Mutating a minibinder against a PH domain-containing protein

The target is a PH domain-containing protein from Lactobacillales.

Target sequence: MAKLHCISCDTIITFSMTRYTLKDRKKLCKTCANSLNVTAFSATKMTSDDVISALNNNTSIQKAKIIKQQLADAGVSDTFGTKKEISMLPDILHDDEIIKYATSGFLNAKTILILITDQRLLFLDSGMIYGTNTTEIPLDKINSVSYSKGLLLSTLVVYNGATAIKIDNIANDSIEKLTSEIKKSYSKYENQNAPLHNNNLISPADELKKFKELLDAGVISEKEFDSKKKELLKL

Starting binder sequence: MSKKKKKENKRKIKFLKVAIALELAKVIKEKRAEARAEIREVRREGKGDVKKEVKRIRKRLKFHIKALRRIARREFYSLVAKILS

Computed backbone of the complex, before any changes:
């Protein structure tokens, strides 16, 4: 006689074990029934397809938990104003896609979630009513990245061939980790084009003026100012 | 530490406080302008539950401003620590 199996977990159902019989006569063990909130009565009205659908809904919840853990493990702390975009990640990310870092920024006068994975760089902007605008750059299309720290907030520039994307308003304590993870991810692709000069995309004069005022007030040292000047002018 | 050095540090910290406050105010002003533009667009389109979307935009703005103030405070104390070392 063939052994009985739970349609959900494939556990062999022995003679003494509690089981629920579905509408299609398949068996569901008590443990799986409890996990799915299925009673003995409701099981008689369900098919195996209904059980599989309920399991897939739990799988979506499990994927969201994994993503939350990945964000925590990456040390992600500043995703202000992008909680809706984070909630959409289970639907946007591939099943095998691993988050390396995330933060918030400002692109085209809008607040966005910036996400670097092991597959791509994503910019997410939830639509006002129903949609999400997703812009992605595959890692093999990234030529280079650069950043500039302001007094409170930083600017990231991503070069994609002859095109540059400028993201403002990234927290100063997030920009170094973000840039490092992007560089680490795309450096695995040896077919990168030469970087474009980015002097025209960043206005370093305004930022140098602010740092010069700090130097003149004695808030920062001449060494600190010279280091920032070199960074902003690429000397 | 001499009295002259303490007085100099006090001036530096006061200047830093003003500089950070001005930059924070500038960024908050920009975020408020962004939120107003989003609200105008949501009302112009009139799709879905406009009242709910306006409330969501305002709540997002509130959390943005809280985060910006937290960031500014962290940066201020980091730079103060450098002044006092």
């Amino acid at each position: 006689m063939a052994k009985l199996h739970c349609i959900s977990c494939d556990t062999i159902i022995t003679f003494s074990m509690t089981r629920y019989t579905l509408k299609d006569r398949k068996k569901l063990c008590k443990t799986c029934a409890n996990s799915l909130n299925v009673t003995a009565f409701s099981a008689t009205k369900m098919t195996s397809d209904d059980v599989i659908s309920a399991l897939n809904n739990n799988t979506s919840i499990q994927k969201a938990k994994i993503i939350k853990q990945q964000l925590a493990d990456a040390g992600v702390s500043d995703t202000f104003g992008t909680k809706k975009e984070i909630s959409m990640l289970p639907d946007i990310l591939h099943d095998d896609e691993i988050i390396k870092y995330a933060t918030s920024g400002f692109l085209n006068a809008k607040t966005i979630l910036i996400l670097i994975t092991d597959q791509r760089l994503l910019f997410l902007d939830s639509g006002m009513i129903y949609g999400t605008n997703t812009t992605e750059i595959p890692l093999d299309k990234i030529n280079s990245v650069s950043y500039s720290k302001g007094l409170l907030l930083s600017t990231l520039v991503v070069y994609n061939g002859a095109t540059a994307i400028k993201i403002d308003n990234i927290a100063n304590d997030s920009i170094e980790k973000l840039t490092s993870e992007i560089k680490k991810s795309y450096s695995k692709y040896e077919n990168q084009n030469a970087p474009l000069h980015n002097n025209n995309l960043i206005s370093p004069a305004d930022e140098l003026k602010k740092f010069k005022e700090l130097l003149d007030a004695g808030v920062i040292s001449e060494k600190e100012f010279d280091s920032k000047k070199k960074e902003l002018l690429k000397l | 530490m001499s009295k002259k050095k303490k007085k100099e540090n006090k001036r530096k910290i006061k200047f830093l406080k003003v500089a950070i406050a001005l930059e924070l105010a500038k960024v908050i002003k920009e975020k408020r302008a962004e939120a107003r533009a989003e609200i105008r667009e949501v009302r112009r389109e009139g799709k879905g539950d406009v009242k709910k979307e306006v409330k969501r935009i305002r709540k997002r703005l509130k959390f943005h401003i809280k985060a910006l103030r937290r960031i500014a405070r962290r940066e201020f104390y980091s730079l103060v620590a450098k002044i006092l070392s």

All structures and binding outcomes here are computer predictions, not measurements.

1. Q: In the binder's second helix, Glu53 rests on the target's Met128 and Ala72 on its Leu152. What do Glu53Lys and Ala72Tyr do together?

A: They are predicted to impair binding severely, leaving no reliable placement for the binder. Tyrosine may be too bulky for the space beside Leu152, though the charge reversal could also be responsible. The starting sequence remains the working design.

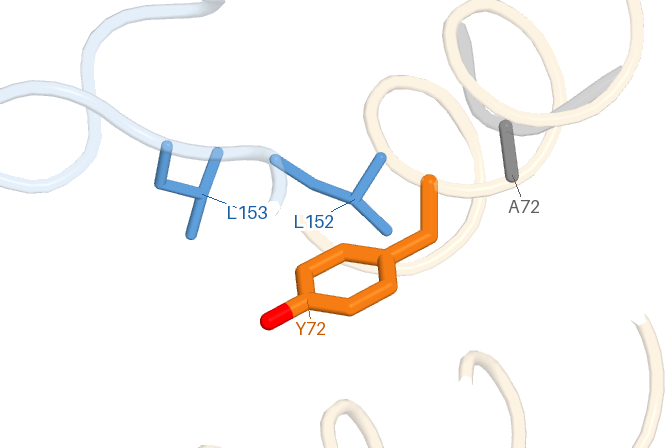
Ala72Tyr near target Leu152 and Leu153, with the old side chain gray, the new one orange and target residues blue. In every panel, a dashed line is a polar contact in that particular model; the description keeps to bonds found in a majority of the models.

2. Q: Glu34, in the binder's first helix, lies against Phe106 on a target strand. What follows from Glu34Gln?

A: Predicted binding is essentially unchanged. The glutamine leans on target Ala109 instead, suggesting that the negative charge matters little here. The mutation is not kept.

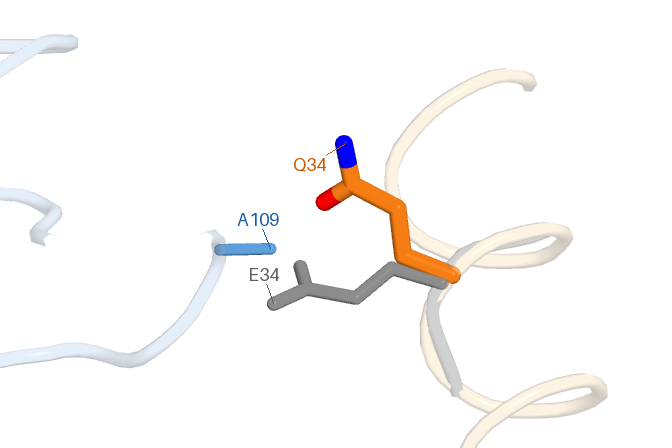
Glu34Gln beside target Ala109.

3. Q: Leu16, in the first helix, touches target Val219. What if Leu16Met accompanies Glu34Gln, which replaces the glutamate against target Phe106?

A: The modelled interaction stays about as strong. Met16 only grazes target Leu151, and Gln34 brushes Phe106 and Ala109. Binder Glu23 also loses its salt bridge to target Lys210, among other losses, so the contacts do not explain the steady result. Neither mutation is retained.

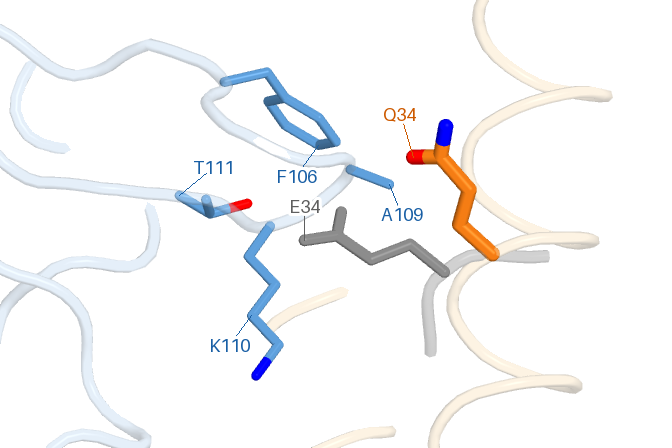
Glu34Gln with target Phe106, Ala109, Lys110 and Thr111.

4. Q: Arg70, in the second helix, forms a salt bridge with Asp78 in a target loop. How does Arg70Lys fare?

A: Predicted binding hardly moves. Lysine keeps the charge but loses the bridge, only skimming target Phe80. The bridge may be dispensable because binder Arg74 also pairs with Asp78 in the working design, which keeps Arg70.

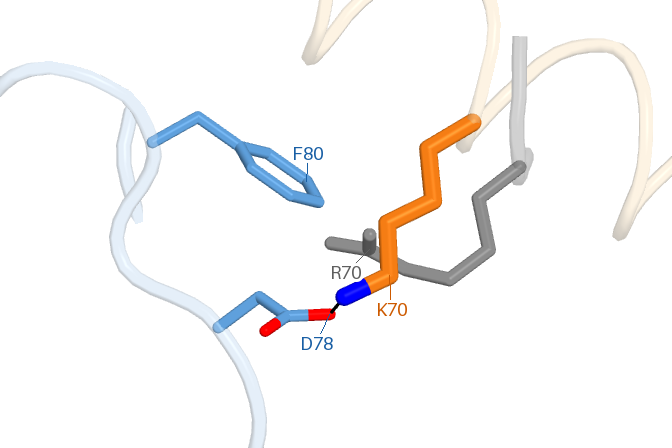
Arg70Lys near target Asp78 and Phe80.

5. Q: What happens when Glu34Asp shortens the binder side chain that meets target Phe106?

A: Again, predicted binding is about the same. Aspartate settles against target Ala109, while elsewhere binder Glu53 leaves target Met128 and binder Arg56 moves away from the like-charged target Lys84. Position 34 seems tolerant of length as well as charge. The candidate is set aside.

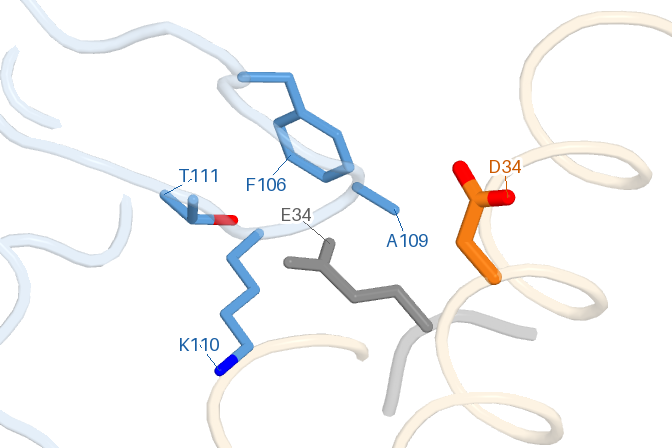
Glu34Asp with target Phe106, Ala109, Lys110 and Thr111.

6. Q: Phe63, in the second helix, makes only glancing contact with target Phe80. What is the effect of Phe63Asp?

A: This candidate is expected to be a much stronger binder, and it becomes the working design. Asp63 itself has no lasting contact with the target. However, binder Glu30 gains packing on target Phe106 and a hydrogen bond to Asn169, and binder Glu34 reaches target Thr111, while a few hydrophobic contacts are lost. The gain is probably indirect: replacing a poorly buried ring with a water-friendly group may let the helices seat differently.

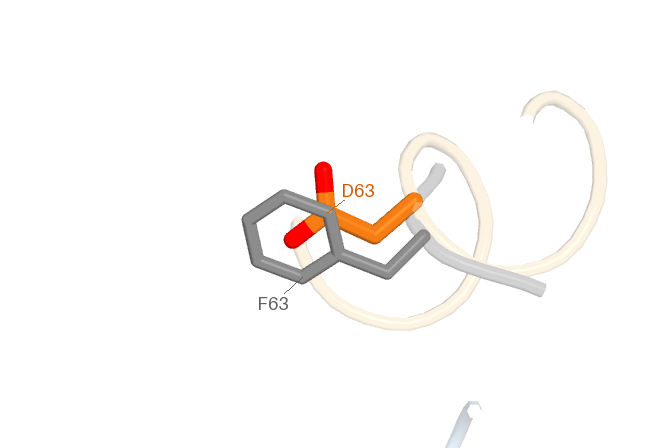
Phe63Asp, with no target residue close enough to be drawn.

7. Q: Glu30, in the first helix, now meets target Phe106 and Asn169, and Ala67, in the second, sits on target Phe80. What comes of Glu30Trp with Ala67Trp?

A: The modelled interaction gets far weaker, and the pair is discarded. Trp67 hydrogen-bonds to target Asp78 and touches Phe80, Leu153 and Ala171, but Trp30 finds no stable partner. Binder Glu34 and His64 both lose their packing on target Thr111. The large rings may push the binder off the target's strands, although neither can be blamed alone.

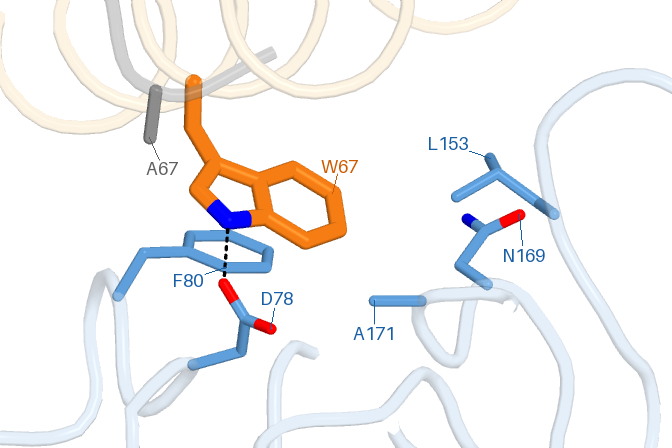
Ala67Trp among target Asp78, Phe80, Leu153, Asn169 and Ala171.

8. Q: Lys31, in the first helix, hydrogen-bonds to target Thr111, while Leu68, in the second, just reaches target Leu153. What do Lys31Asn and Leu68Met bring?

A: Predicted binding is improved, and both enter the working design. Asn31 holds no consistent contact, whereas Met68 lies against target Phe80. Methionine's flexible, unbranched chain may fit that ring better than leucine does, but the two mutations share the credit.

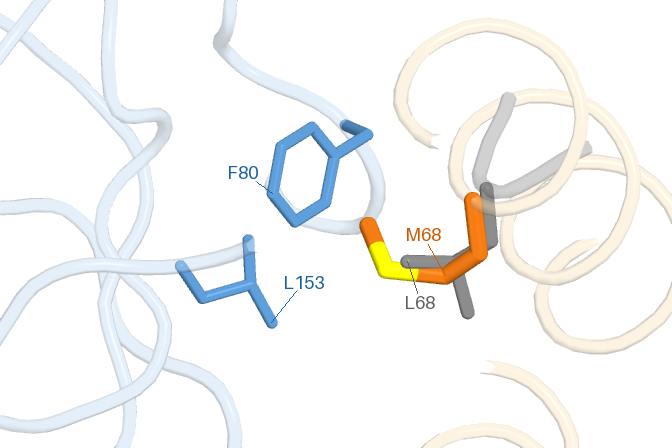
Leu68Met beside target Phe80 and Leu153.

9. Q: With binder Met68 resting on target Phe80, what does Met68Phe do?

A: It is predicted to impair binding, so methionine stays. Phe68 touches both Phe80 and Leu153 of the target, and binder Arg60 and His64 gain contacts too. These additions do not account for the decline; perhaps a rigid ring adapts less well to the space.

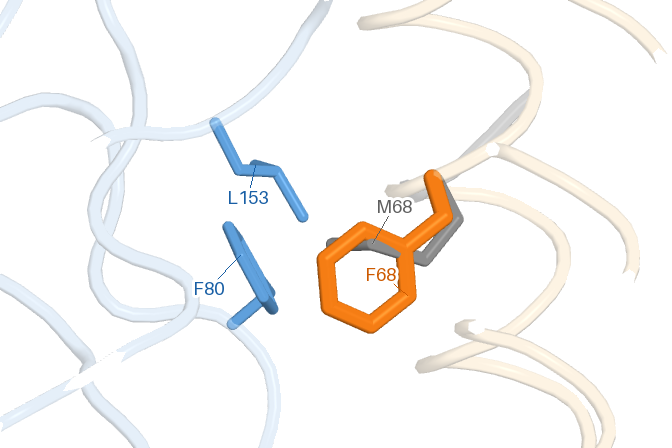
Met68Phe with target Phe80 and Leu153.

10. Q: Ala19, in the first helix, lightly touches target Leu151 and Leu214. His64, in the second, lies on target Phe80 and Thr111. How do Ala19Ile and His64Gln perform?

A: There is no clear change in predicted binding. Ile19 packs against Leu214, while Gln64 trades Phe80 for target Gly81 and hydrogen-bonds to Thr111. The mutations may each be neutral or may cancel, and neither is adopted.

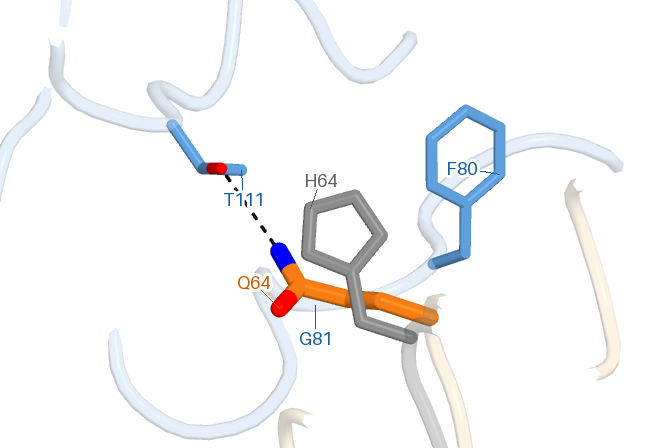
His64Gln near target Phe80, Gly81 and Thr111.

11. Q: Arg60, in the second helix, touches target Gly81 and hydrogen-bonds to its backbone. What results from Arg60Glu plus Ala67Phe, at the binder alanine on target Phe80?

A: A much weaker binder is expected, and the candidate is dropped. Glu60 only brushes target Ala109, Lys110 and Thr111. Phe67 touches Phe80, but binder His64 and Met68 lose that ring, and binder Val27 loses target Leu153. Bulk at 67 may displace its neighbours, and glutamate cannot donate arginine's hydrogen bond, so either could be costly.

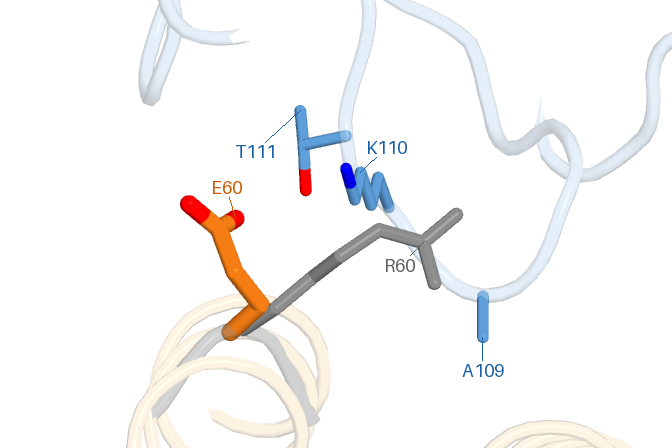
Arg60Glu near target Ala109, Lys110 and Thr111.

12. Q: In the second helix, Ile71 packs against target Phe80 and Ile83 grazes target Val219. What about Ile71Trp with Ile83Phe?

A: Predicted binding is sharply reduced, and the binder has no dependable position on the target. Tryptophan may overfill the space next to Phe80, though Phe83 could contribute. Both isoleucines stay.

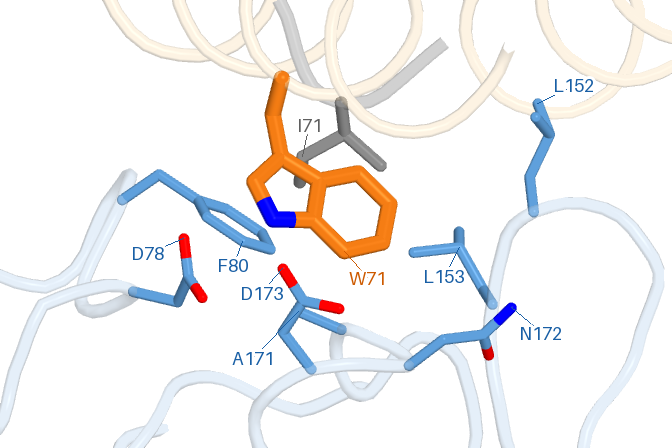
Ile71Trp, laid onto the earlier design's pose, among target Asp78, Phe80, Leu152, Leu153 and Ala171.

13. Q: Binder Glu34 now touches target Lys110 and hydrogen-bonds to Thr111. Glu75, in the second helix, touches target Leu152 and hydrogen-bonds to Asn172, close to the like-charged Asp173. What do Glu34Thr and Glu75Tyr change?

A: The modelled interaction is neither clearly stronger nor weaker. Thr34 rests on target Phe106 and Ala109, Tyr75 covers target Leu151 and Leu152, and binder Ile20 loses Leu151. New packing and relief from repulsion may offset the lost hydrogen bonds. The working design stands.

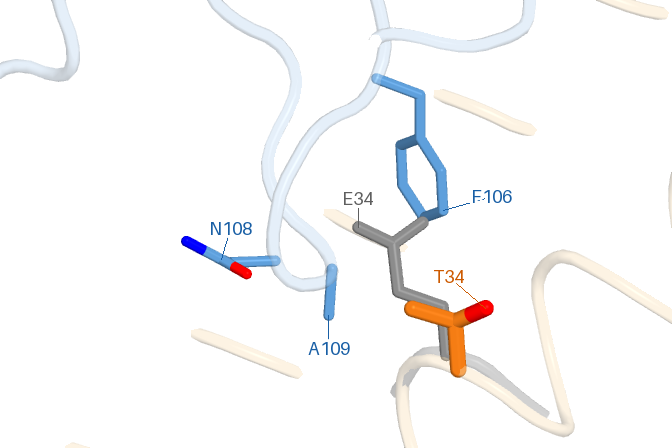
Glu34Thr beside target Phe106, Asn108 and Ala109.

14. Q: Binder Ala19 skims target Leu151 and Leu214, and binder Glu30 touches target Phe106 and hydrogen-bonds to Asn169. How does Ala19Val with Glu30Arg turn out?

A: Predicted binding is reduced, so neither is carried forward. Val19 meets Leu214, and Arg30 keeps both of glutamate's contacts, leaving no obvious cause. The larger isoleucine was tolerated at 19 in candidate 10, which points tentatively to the charge reversal.

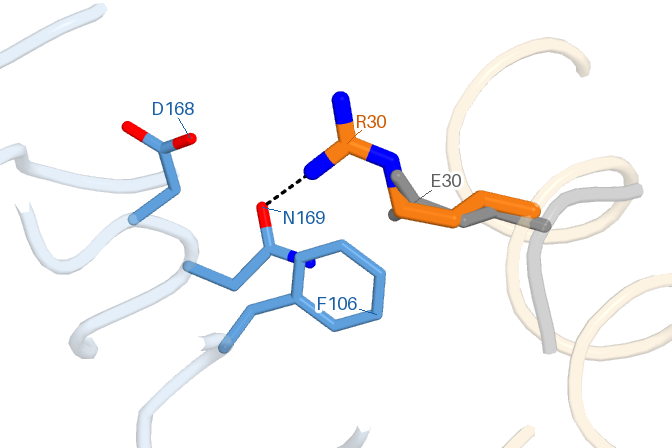
Glu30Arg with target Phe106, Asp168 and Asn169.

15. Q: Arg56, in the second helix, sits near the target's positive Lys84. Binder Glu75 contacts target Leu152 and Asn172, near the negative Asp173. What do Arg56Phe and Glu75Thr do?

A: Together they are predicted to improve binding, and both join the working design. Phe56 lies across the target loop at Gly127 and Met128, Thr75 keeps Leu152, and binder Lys26 gains a salt bridge to target Glu207. Removing two repulsions while adding nonpolar packing is a plausible reason. Candidate 13 also removed the charge at 75 without a gain, hinting that Phe56 matters, though it is never tested alone.

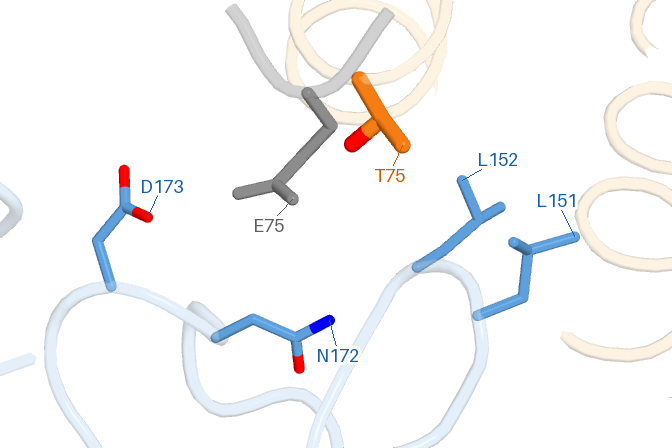
Glu75Thr near target Leu151, Leu152, Asn172 and Asp173.

16. Q: Binder Phe56 covers target Gly127 and Met128, and binder Ile71 touches target Phe80 and Leu153. What follows from Phe56Arg with Ile71Gln?

A: The modelled interaction gets much weaker, and the candidate is rejected. Arg56 again faces target Lys84, while Gln71 swaps hydrophobic packing for a hydrogen bond to the backbone of target Leu152. Binder Glu23 and Lys26 lose their salt bridges, although Glu30 regains target Phe106 and Asn169. Giving up two nonpolar contact sites probably outweighs the new polar bonds.

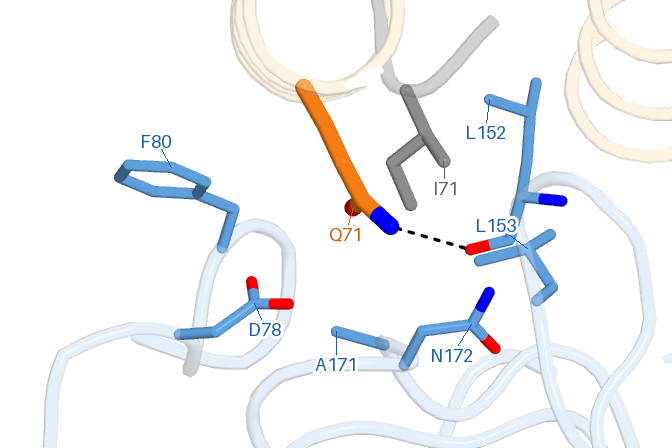
Ile71Gln among target Asp78, Phe80, Leu152, Leu153, Ala171 and Asn172.

The best design overall is candidate 15, carrying Lys31Asn, Arg56Phe, Phe63Asp, Leu68Met and Glu75Thr. Its interface is confidently modelled, and it is expected to bind much more strongly than the starting design.

Final sequence: MSKKKKKENKRKIKFLKVAIALELAKVIKENRAEARAEIREVRREGKGDVKKEVKFIRKRLKDHIKAMRRIARRTFYSLVAKILS

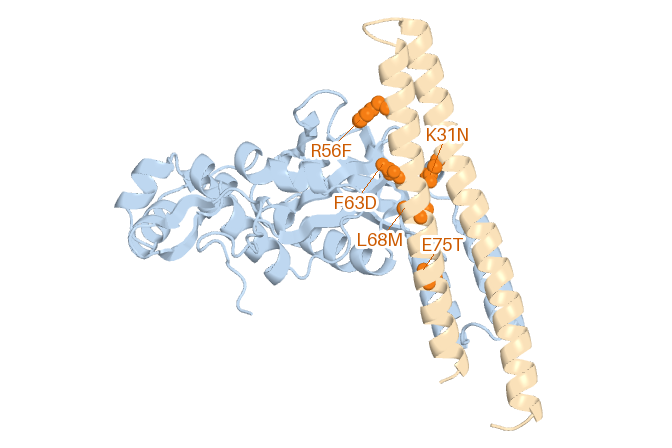
The final complex, with the target pale blue, the binder pale orange and side chains that differ from the start as orange spheres.

The predictions favor a close nonpolar fit around the target's Phe80, Leu152 and Leu153. The binder supplies small alanines at 67 and 72, flexible methionine at 68 and isoleucine at 71, supported by Ile20, Val27, His64 and Thr75. Further out, binder Phe56 covers target Gly127 and Met128, and binder Phe15 lies on the target helix at Leu214. At binder position 63, aspartate is strongly favored over a barely engaged phenylalanine.

Polar side chains complete the modelled interface. Binder Asn31 and His64 hydrogen-bond to target Asn169, and binder Glu23, Lys26, Arg60 and Arg74 pair with target Lys210, Glu207, Glu85 and Asp78, respectively. Binder position 34 accepts several polar residues, and 70 accepts lysine.

The predictions disfavor phenylalanine at binder position 68. Less certainly, since these mutations came in pairs, they argue against aromatic bulk at 67, 71 or 72, glutamine at 71, arginine at 56, and replacing Glu30 or reversing the charge at 60. Extra contacts alone are a poor guide to stronger predicted binding.